Interviewer: The target is a HicA family addiction module toxin from Euryarchaeota.

Target sequence: MSRRTYSGKEIVKALDKWDYKRIDQTGSHAKLRYIHPDTGEKRTVIVPMHDEIATGTLRDIADQCGANDFQKFLDAIEDLL

Starting nanobody, numbered sequentially along the chain: EVQLVESGGGLVQPGGSLRLSCAASGFILKDYITYWVRQAPGKGLEWVSEIIPIGIFSKYPQSVRGRFTISRDNAKNTLYLQMNSLRPEDTAVYYCAKGANEDSSTSTGLNDLVRGQGTLVTVSS

Modelled complex:
Amino acid sequence: MSRRTYSGKEIVKALDKWDYKRIDQTGSHAKLRYIHPDTGEKRTVIVPMHDEIATGTLRDIADQCGANDFQKFLDAIEDLL
Amino acid sequence: EVQLVESGGGLVQPGGSLRLSCAASGFILKDYITYWVRQAPGKGLEWVSEIIPIGIFSKYPQSVRGRFTISRDNAKNTLYLQMNSLRPEDTAVYYCAKGANEDSSTSTGLNDLVRGQGTLVTVSS
């Protein structure tokens, strides 16, 4: 079975539910930022708005989101779609 | 229409325990970052816990770490806060909360979260 791929739009849809806010859109890249509502701690994620994001890039995005397990990150995205 | 309904508050002595519940409707709780926040009398909102969708990671401020535990039951679409070793300074109205995910999103801070009506916890001798 072919590996499931994800688009930038699908990733951004999930991050919206995780309280990331789009703070910039430059060409083919969306910049999203989560700011903790009490402590002000920030996480910034850069999402290429391609139809198919490379696996290495998906791993980078998962790391930027603080995920400890890449497959659980993908499962969480898939459950939202 | 998102709805959050907190319950389980009450009067408890210092050192005691309570378990708060939050019944969620209008959204699938496991898909969203969700929070417990509290408001002590005469004070602003304070973050107490959060649970992050990408796994079972939970975060707590130092003031409650080791005493409070957030959890959820996905089948019941319900969020929980287990509070142990309660102290008088834990007296507050407790709310469960989520971000406002479909509005124009220039807001930050605890006051901008979607929350229920709250449940009162009083810790007193």

Designer: All structures and outcomes here are computed, not measured, with each effect judged by comparing predicted interfaces.

Interviewer: What does alanine in place of the binder's Asp31 do?

Designer: Predicted affinity is about unchanged, so the starting nanobody remains the parent, the design we build on. Either residue at this CDR1 position makes a backbone hydrogen bond to target Trp18 and rests against Leu80, suggesting the carboxylate is dispensable. Binder Ile54 also picks up target Phe73.

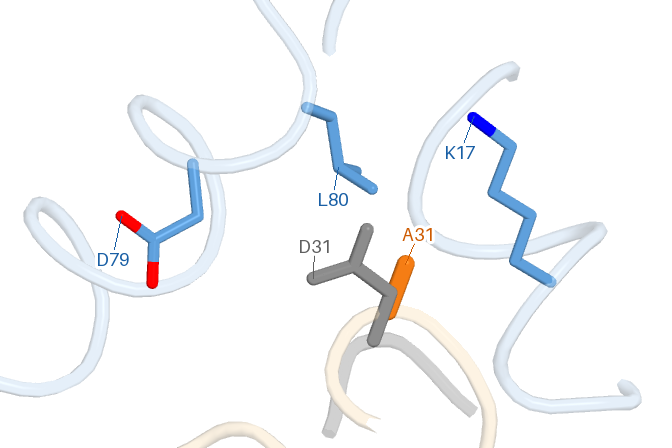
Alanine in place of Asp31, with the old side chain gray, the new one orange, and target Lys17, Asp79 and Leu80 blue. In every panel, a dashed line is a polar contact in that particular model; only those that persist from model to model count as bonds in the text.

Interviewer: And glycine in place of Asp31, with asparagine in place of Gly109?

Designer: The design scores level with the parent, and neither replacement is kept. Gly31 loses target Leu80 but retains the backbone bond to Trp18. In CDR3, Asn109 only grazes target Pro37, as glycine does.

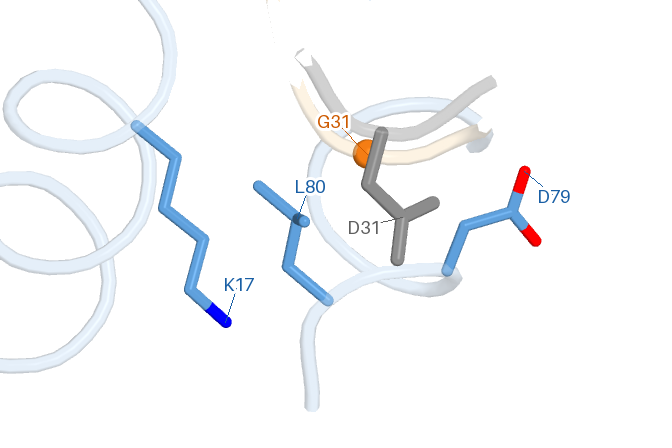
Glycine in place of Asp31, near target Lys17, Asp79 and Leu80.

Interviewer: What about glutamate in place of Leu110?

Designer: Predicted affinity decreases, so leucine stays. This CDR3 residue lies against target Pro37 and Asp38, whereas glutamate cannot be placed reliably. It probably sacrifices nonpolar contact while bringing a negative charge toward Asp38.

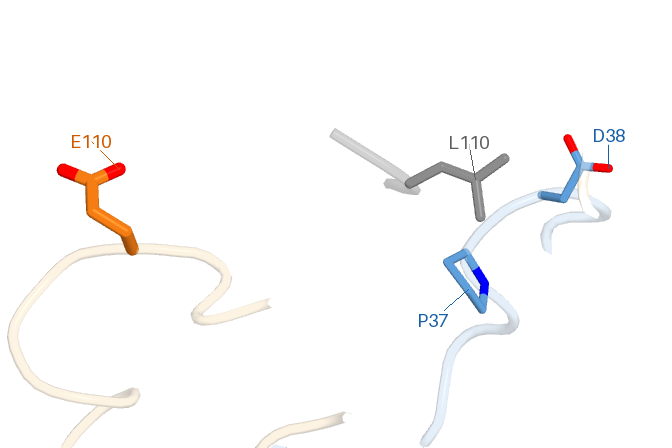
Glutamate in place of Leu110, overlaid on the parent's pose, with target Pro37 and Asp38.

Interviewer: In CDR2, how does tyrosine in place of Ile54 fare alongside arginine in place of Phe57?

Designer: The pair is predicted to stabilize the complex, and this design becomes the parent. Tyr54 keeps isoleucine's contacts with target Trp18, Cys65 and Ala67, adds Phe73, and hydrogen-bonds to the Cys65 backbone. Arg57 only skims target Gly66 and Asn68, giving up phenylalanine's packing against Asn68, and binder Ile33 loses target Asp19. Tyrosine's ring and hydroxyl may help, but the two effects cannot be separated.

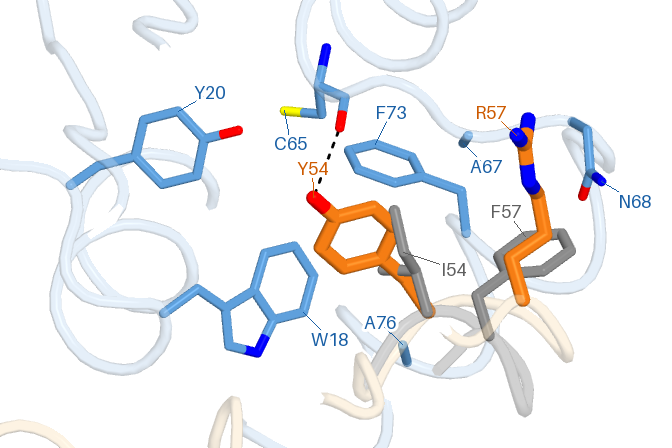
Tyrosine in place of Ile54 and arginine in place of Phe57, with target residues including Trp18, Cys65, Asn68 and Phe73.

Interviewer: What follows from methionine in place of Ile52?

Designer: Predicted affinity increases, and Met52 is carried forward. Isoleucine has no consistent target contact, while methionine just reaches target Tyr34. Binder Gly55 also gains a backbone-to-backbone hydrogen bond with target Asn68, so the flexible, unbranched side chain may help CDR2 settle.

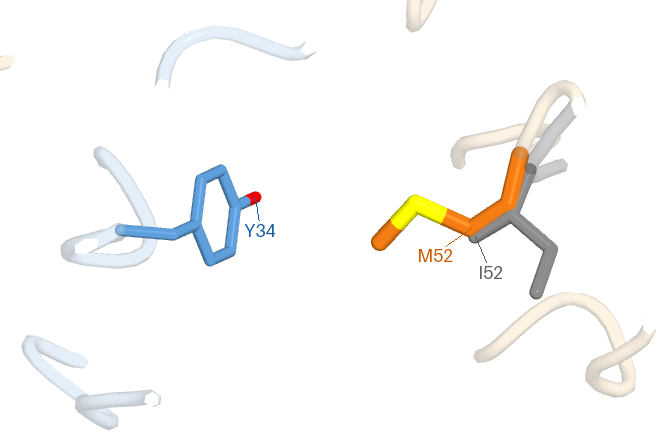
Methionine in place of Ile52, beside target Tyr34.

Interviewer: And tryptophan in place of Gly109?

Designer: It scores below the parent and is dropped. Tryptophan presses against target Pro37 and Gly40, where glycine hardly meets Pro37, but the bond between binder Gly55 and target Asn68 disappears. Accommodating the bulky ring may shift the binder.

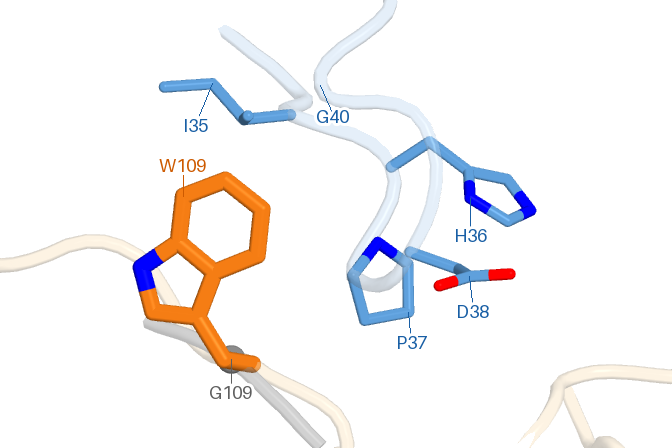
Tryptophan in place of Gly109, with target Ile35, His36, Pro37, Asp38 and Gly40.

Interviewer: How about lysine in place of Tyr32, in CDR1?

Designer: That is expected to reduce affinity sharply, so tyrosine stays. Its ring lies against target Lys17, while the new lysine's position is uncertain. Trading an aromatic surface for a positive charge beside another lysine is a plausible cause.

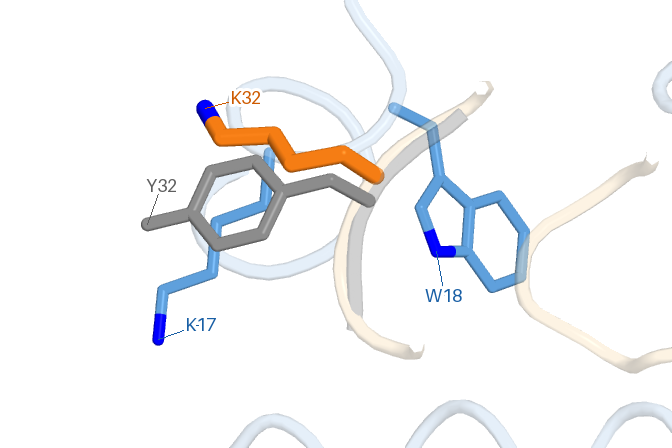
Lysine in place of Tyr32, near target Lys17 and Trp18.

Interviewer: What does aspartate in place of Lys59 do?

Designer: Predicted affinity hardly moves, and the parent stands. Lys59, in CDR2, forms a salt bridge with target Glu41 but sits near the positive Arg43. Aspartate makes no lasting contact, so losing both attraction and repulsion may even out. Other contacts shift too: binder Tyr54 leaves target Trp18 and Cys65, while binder Met52 gains Trp18.

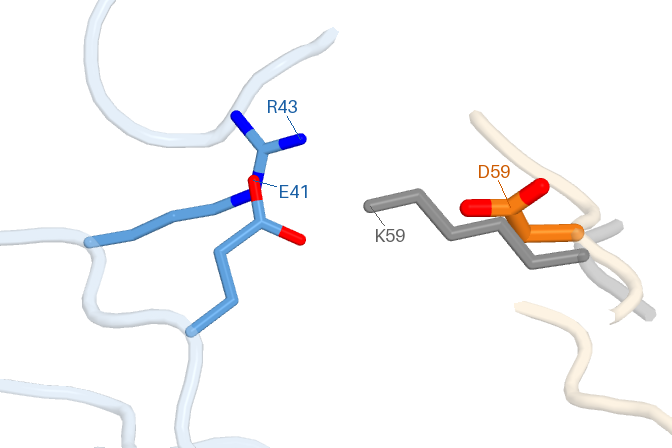
Aspartate in place of Lys59, with target Glu41 and Arg43.

Interviewer: And asparagine in place of Asp103?

Designer: It scores about the same and is not kept. Both side chains in this CDR3 position merely brush target Lys21, so the charge seems to matter little.

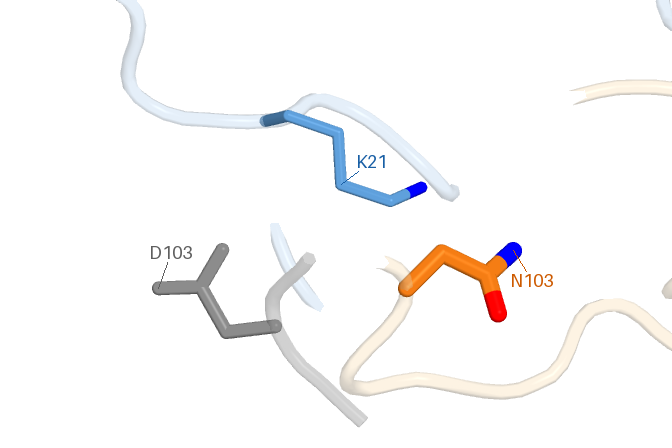
Asparagine in place of Asp103, with the parent overlaid on the new pose near target Lys21.

Interviewer: What about leucine in place of Tyr54, plus glycine in place of Ala100?

Designer: Together they are predicted to destabilize the complex, and both are discarded. In the parent, Tyr54 nestles among target Trp18, Cys65, Ala67 and Phe73, hydrogen-bonding to Tyr20 and the Cys65 backbone. Leucine only skirts target Lys72, Phe73 and Ala76. In CDR3, Gly100 trades alanine's faint contact with target Lys21 for a backbone bond to Asp19. Losing tyrosine may outweigh that gain, though glycine could also loosen its loop.

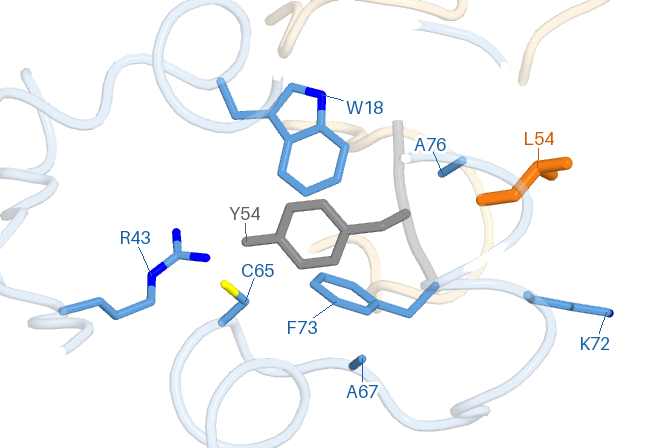
Leucine in place of Tyr54, with target residues including Trp18, Cys65, Lys72, Phe73 and Ala76.

Interviewer: How does tyrosine in place of Asp31 fare?

Designer: Predicted affinity increases greatly, making this the parent. Tyr31 preserves the contacts with target Trp18 and Leu80, adds packing against Lys17 and Asp79, and hydrogen-bonds to the Asp79 backbone. Since alanine changes little here, the gain probably comes from what tyrosine adds more than from removing the charge.

Elsewhere, binder Ile33 gains a backbone bond with target Lys17, binder Met52 meets target Trp18, and binder Tyr54 exchanges target Trp18 and Cys65 for Asp75.

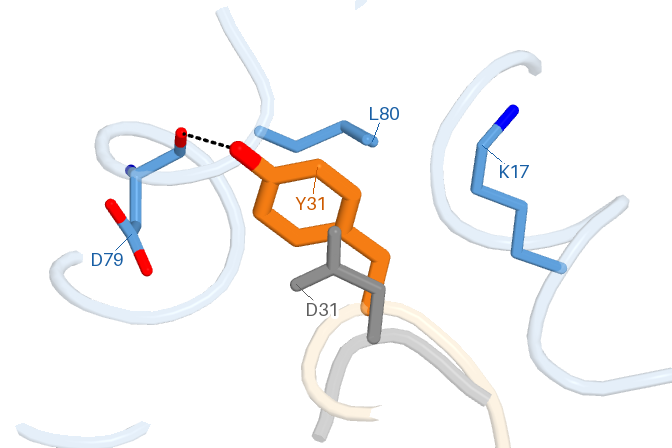
Tyrosine in place of Asp31, with target Lys17, Asp79 and Leu80.

Interviewer: And isoleucine in place of Pro53, with arginine in place of Ser105?

Designer: That design scores far below the parent and is set aside. Pro53 sits against target Trp18, whereas isoleucine meets Ala76. Binder Met52 loses Trp18 too, and binder Tyr54 returns to target Trp18 and Cys65. Neither residue at CDR3 position 105 steadily engages the target. Proline may hold CDR2 in shape, but arginine could share responsibility.

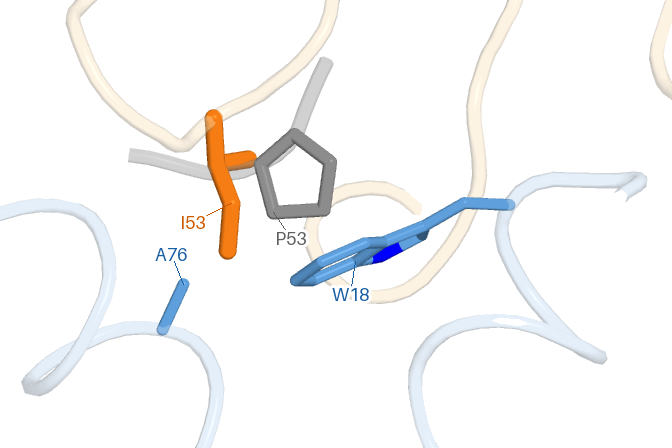
Isoleucine in place of Pro53, with target Trp18 and Ala76.

Interviewer: What does glutamate in place of Leu110 do in this parent?

Designer: Predicted affinity decreases steeply, so leucine again stays. Here it makes a backbone-to-backbone bond with target Pro37 besides lying against Pro37 and Asp38. Glutamate once more has no dependable placement, consistent with an acid being poorly suited to this loop.

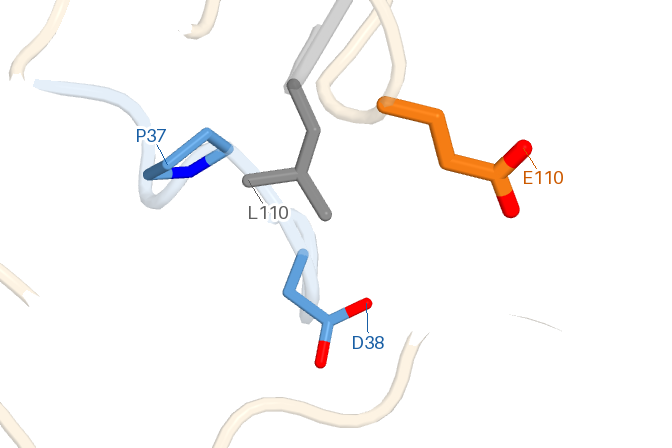
Glutamate in place of Leu110, beside target Pro37 and Asp38.

Interviewer: How about valine in place of Glu50?

Designer: It is expected to reduce affinity and is not adopted. Glu50, in CDR2, hydrogen-bonds to target His36. Valine is shorter and scarcely reaches the histidine, and its nonpolar side chain cannot make that bond, which likely explains the loss.

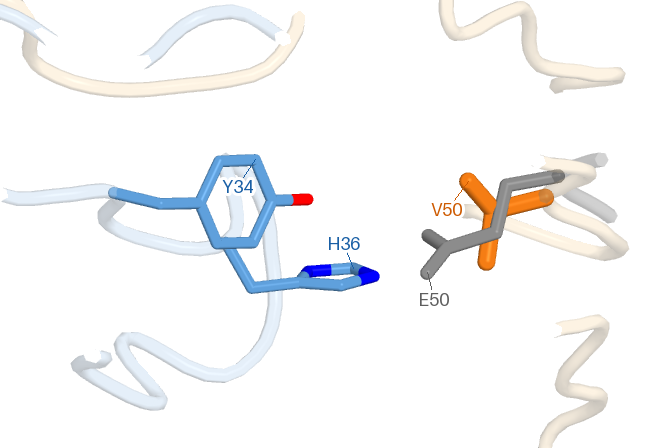
Valine in place of Glu50, with target Tyr34 and His36.

Interviewer: And tyrosine in place of Arg57?

Designer: This design scores above the parent and takes its place. Arginine hydrogen-bonds to the backbone of target Cys65 but sits close to Arg43. Tyrosine makes only glancing contact with target Arg43, Cys65 and Gly66. Relief of charge repulsion is plausible, although binder Lys59 now approaches Arg43, so the contacts explain this only partly.

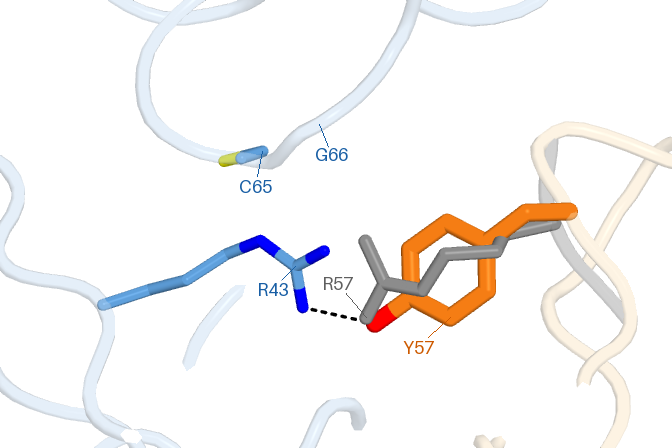
Tyrosine in place of Arg57, with target Arg43, Cys65 and Gly66.

Interviewer: What comes of histidine in place of Tyr32 and glycine in place of Pro53?

Designer: They are predicted to destabilize the complex severely, so neither is kept. His32 only lightly meets target Lys17 and Trp18, and Gly53 loses proline's contact with Trp18. Target Lys17 also loses its packing with binder Tyr31 and its backbone bond with binder Ile33. Either replacement, or both, could be responsible.

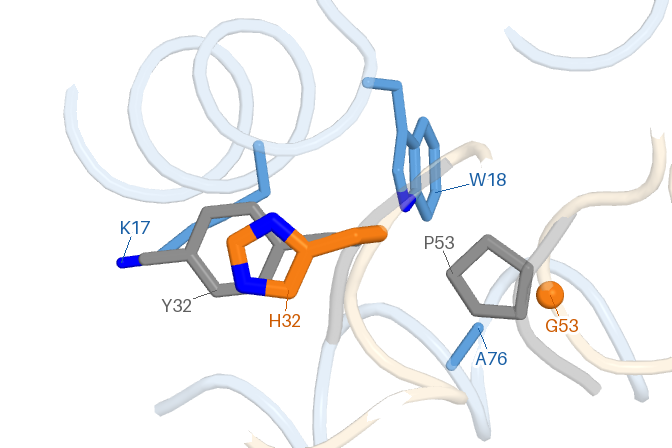
Histidine in place of Tyr32 and glycine in place of Pro53, with target Lys17, Trp18 and Ala76.

Interviewer: And valine in place of Ala100?

Designer: Predicted affinity is essentially the same, and alanine stays. Both residues lie at the fringe of target Lys21, so the extra bulk apparently finds nothing to fill.

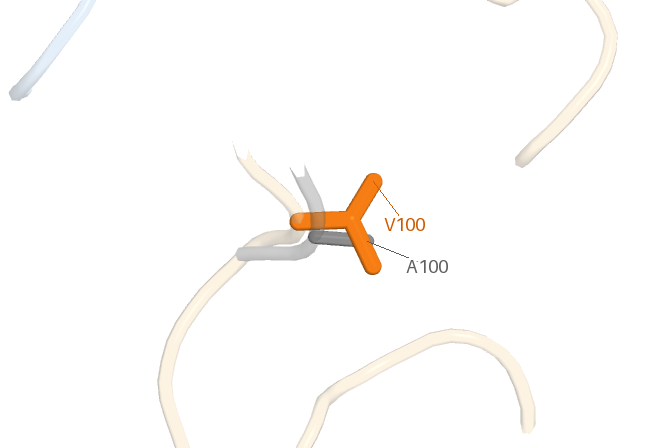
Valine in place of Ala100, with no target residue close enough to show.

Interviewer: Which design is best overall?

Designer: The one with tyrosine in place of Asp31, Ile54 and Phe57, and methionine in place of Ile52. It scores far above the starting nanobody, and its interface is predicted with confidence.

Its sequence: EVQLVESGGGLVQPGGSLRLSCAASGFILKYYITYWVRQAPGKGLEWVSEIMPYGIYSKYPQSVRGRFTISRDNAKNTLYLQMNSLRPEDTAVYYCAKGANEDSSTSTGLNDLVRGQGTLVTVSS

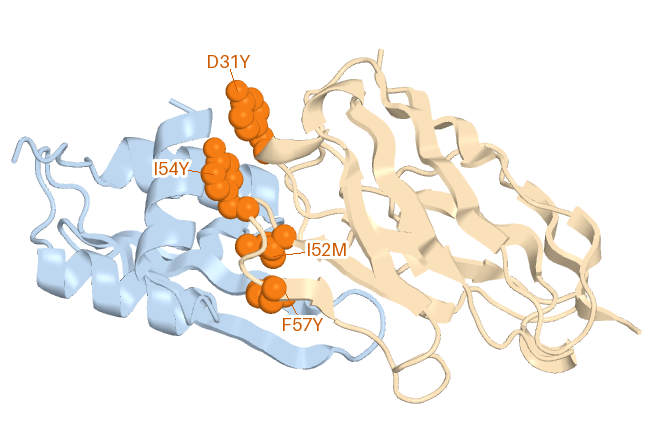
The whole final complex, with the target pale blue, the binder pale orange, and side chains that differ from the start as orange spheres.

Interviewer: What does this target want from a binder?

Designer: The predictions favor aromatic and nonpolar side chains around the target's Lys17 and Trp18: tyrosines at binder positions 31 and 32 against the lysine, and Met52 and Pro53 against the tryptophan. Binder Tyr54 ends up along target Asp75, Ala76 and Asp79, though the evidence for positions 53 and 54 comes only from paired replacements.

Along target His36 to Asp38, they favor a hydrogen-bonding glutamate at binder position 50 and leucine at 110. Near target Arg43, they prefer tyrosine to arginine at 57. Binder Lys30, Ile33, Tyr35, Trp47 and Ile56 also support the modelled interface, but are untested.

The predictions argue against lysine at 32, glutamate at 110, valine at 50 and tryptophan at 109, while tolerating aspartate at 59, valine at 100 and asparagine at 103. Above all, they disfavor trading a well-packed side chain for one that carries the same charge as its target neighbor.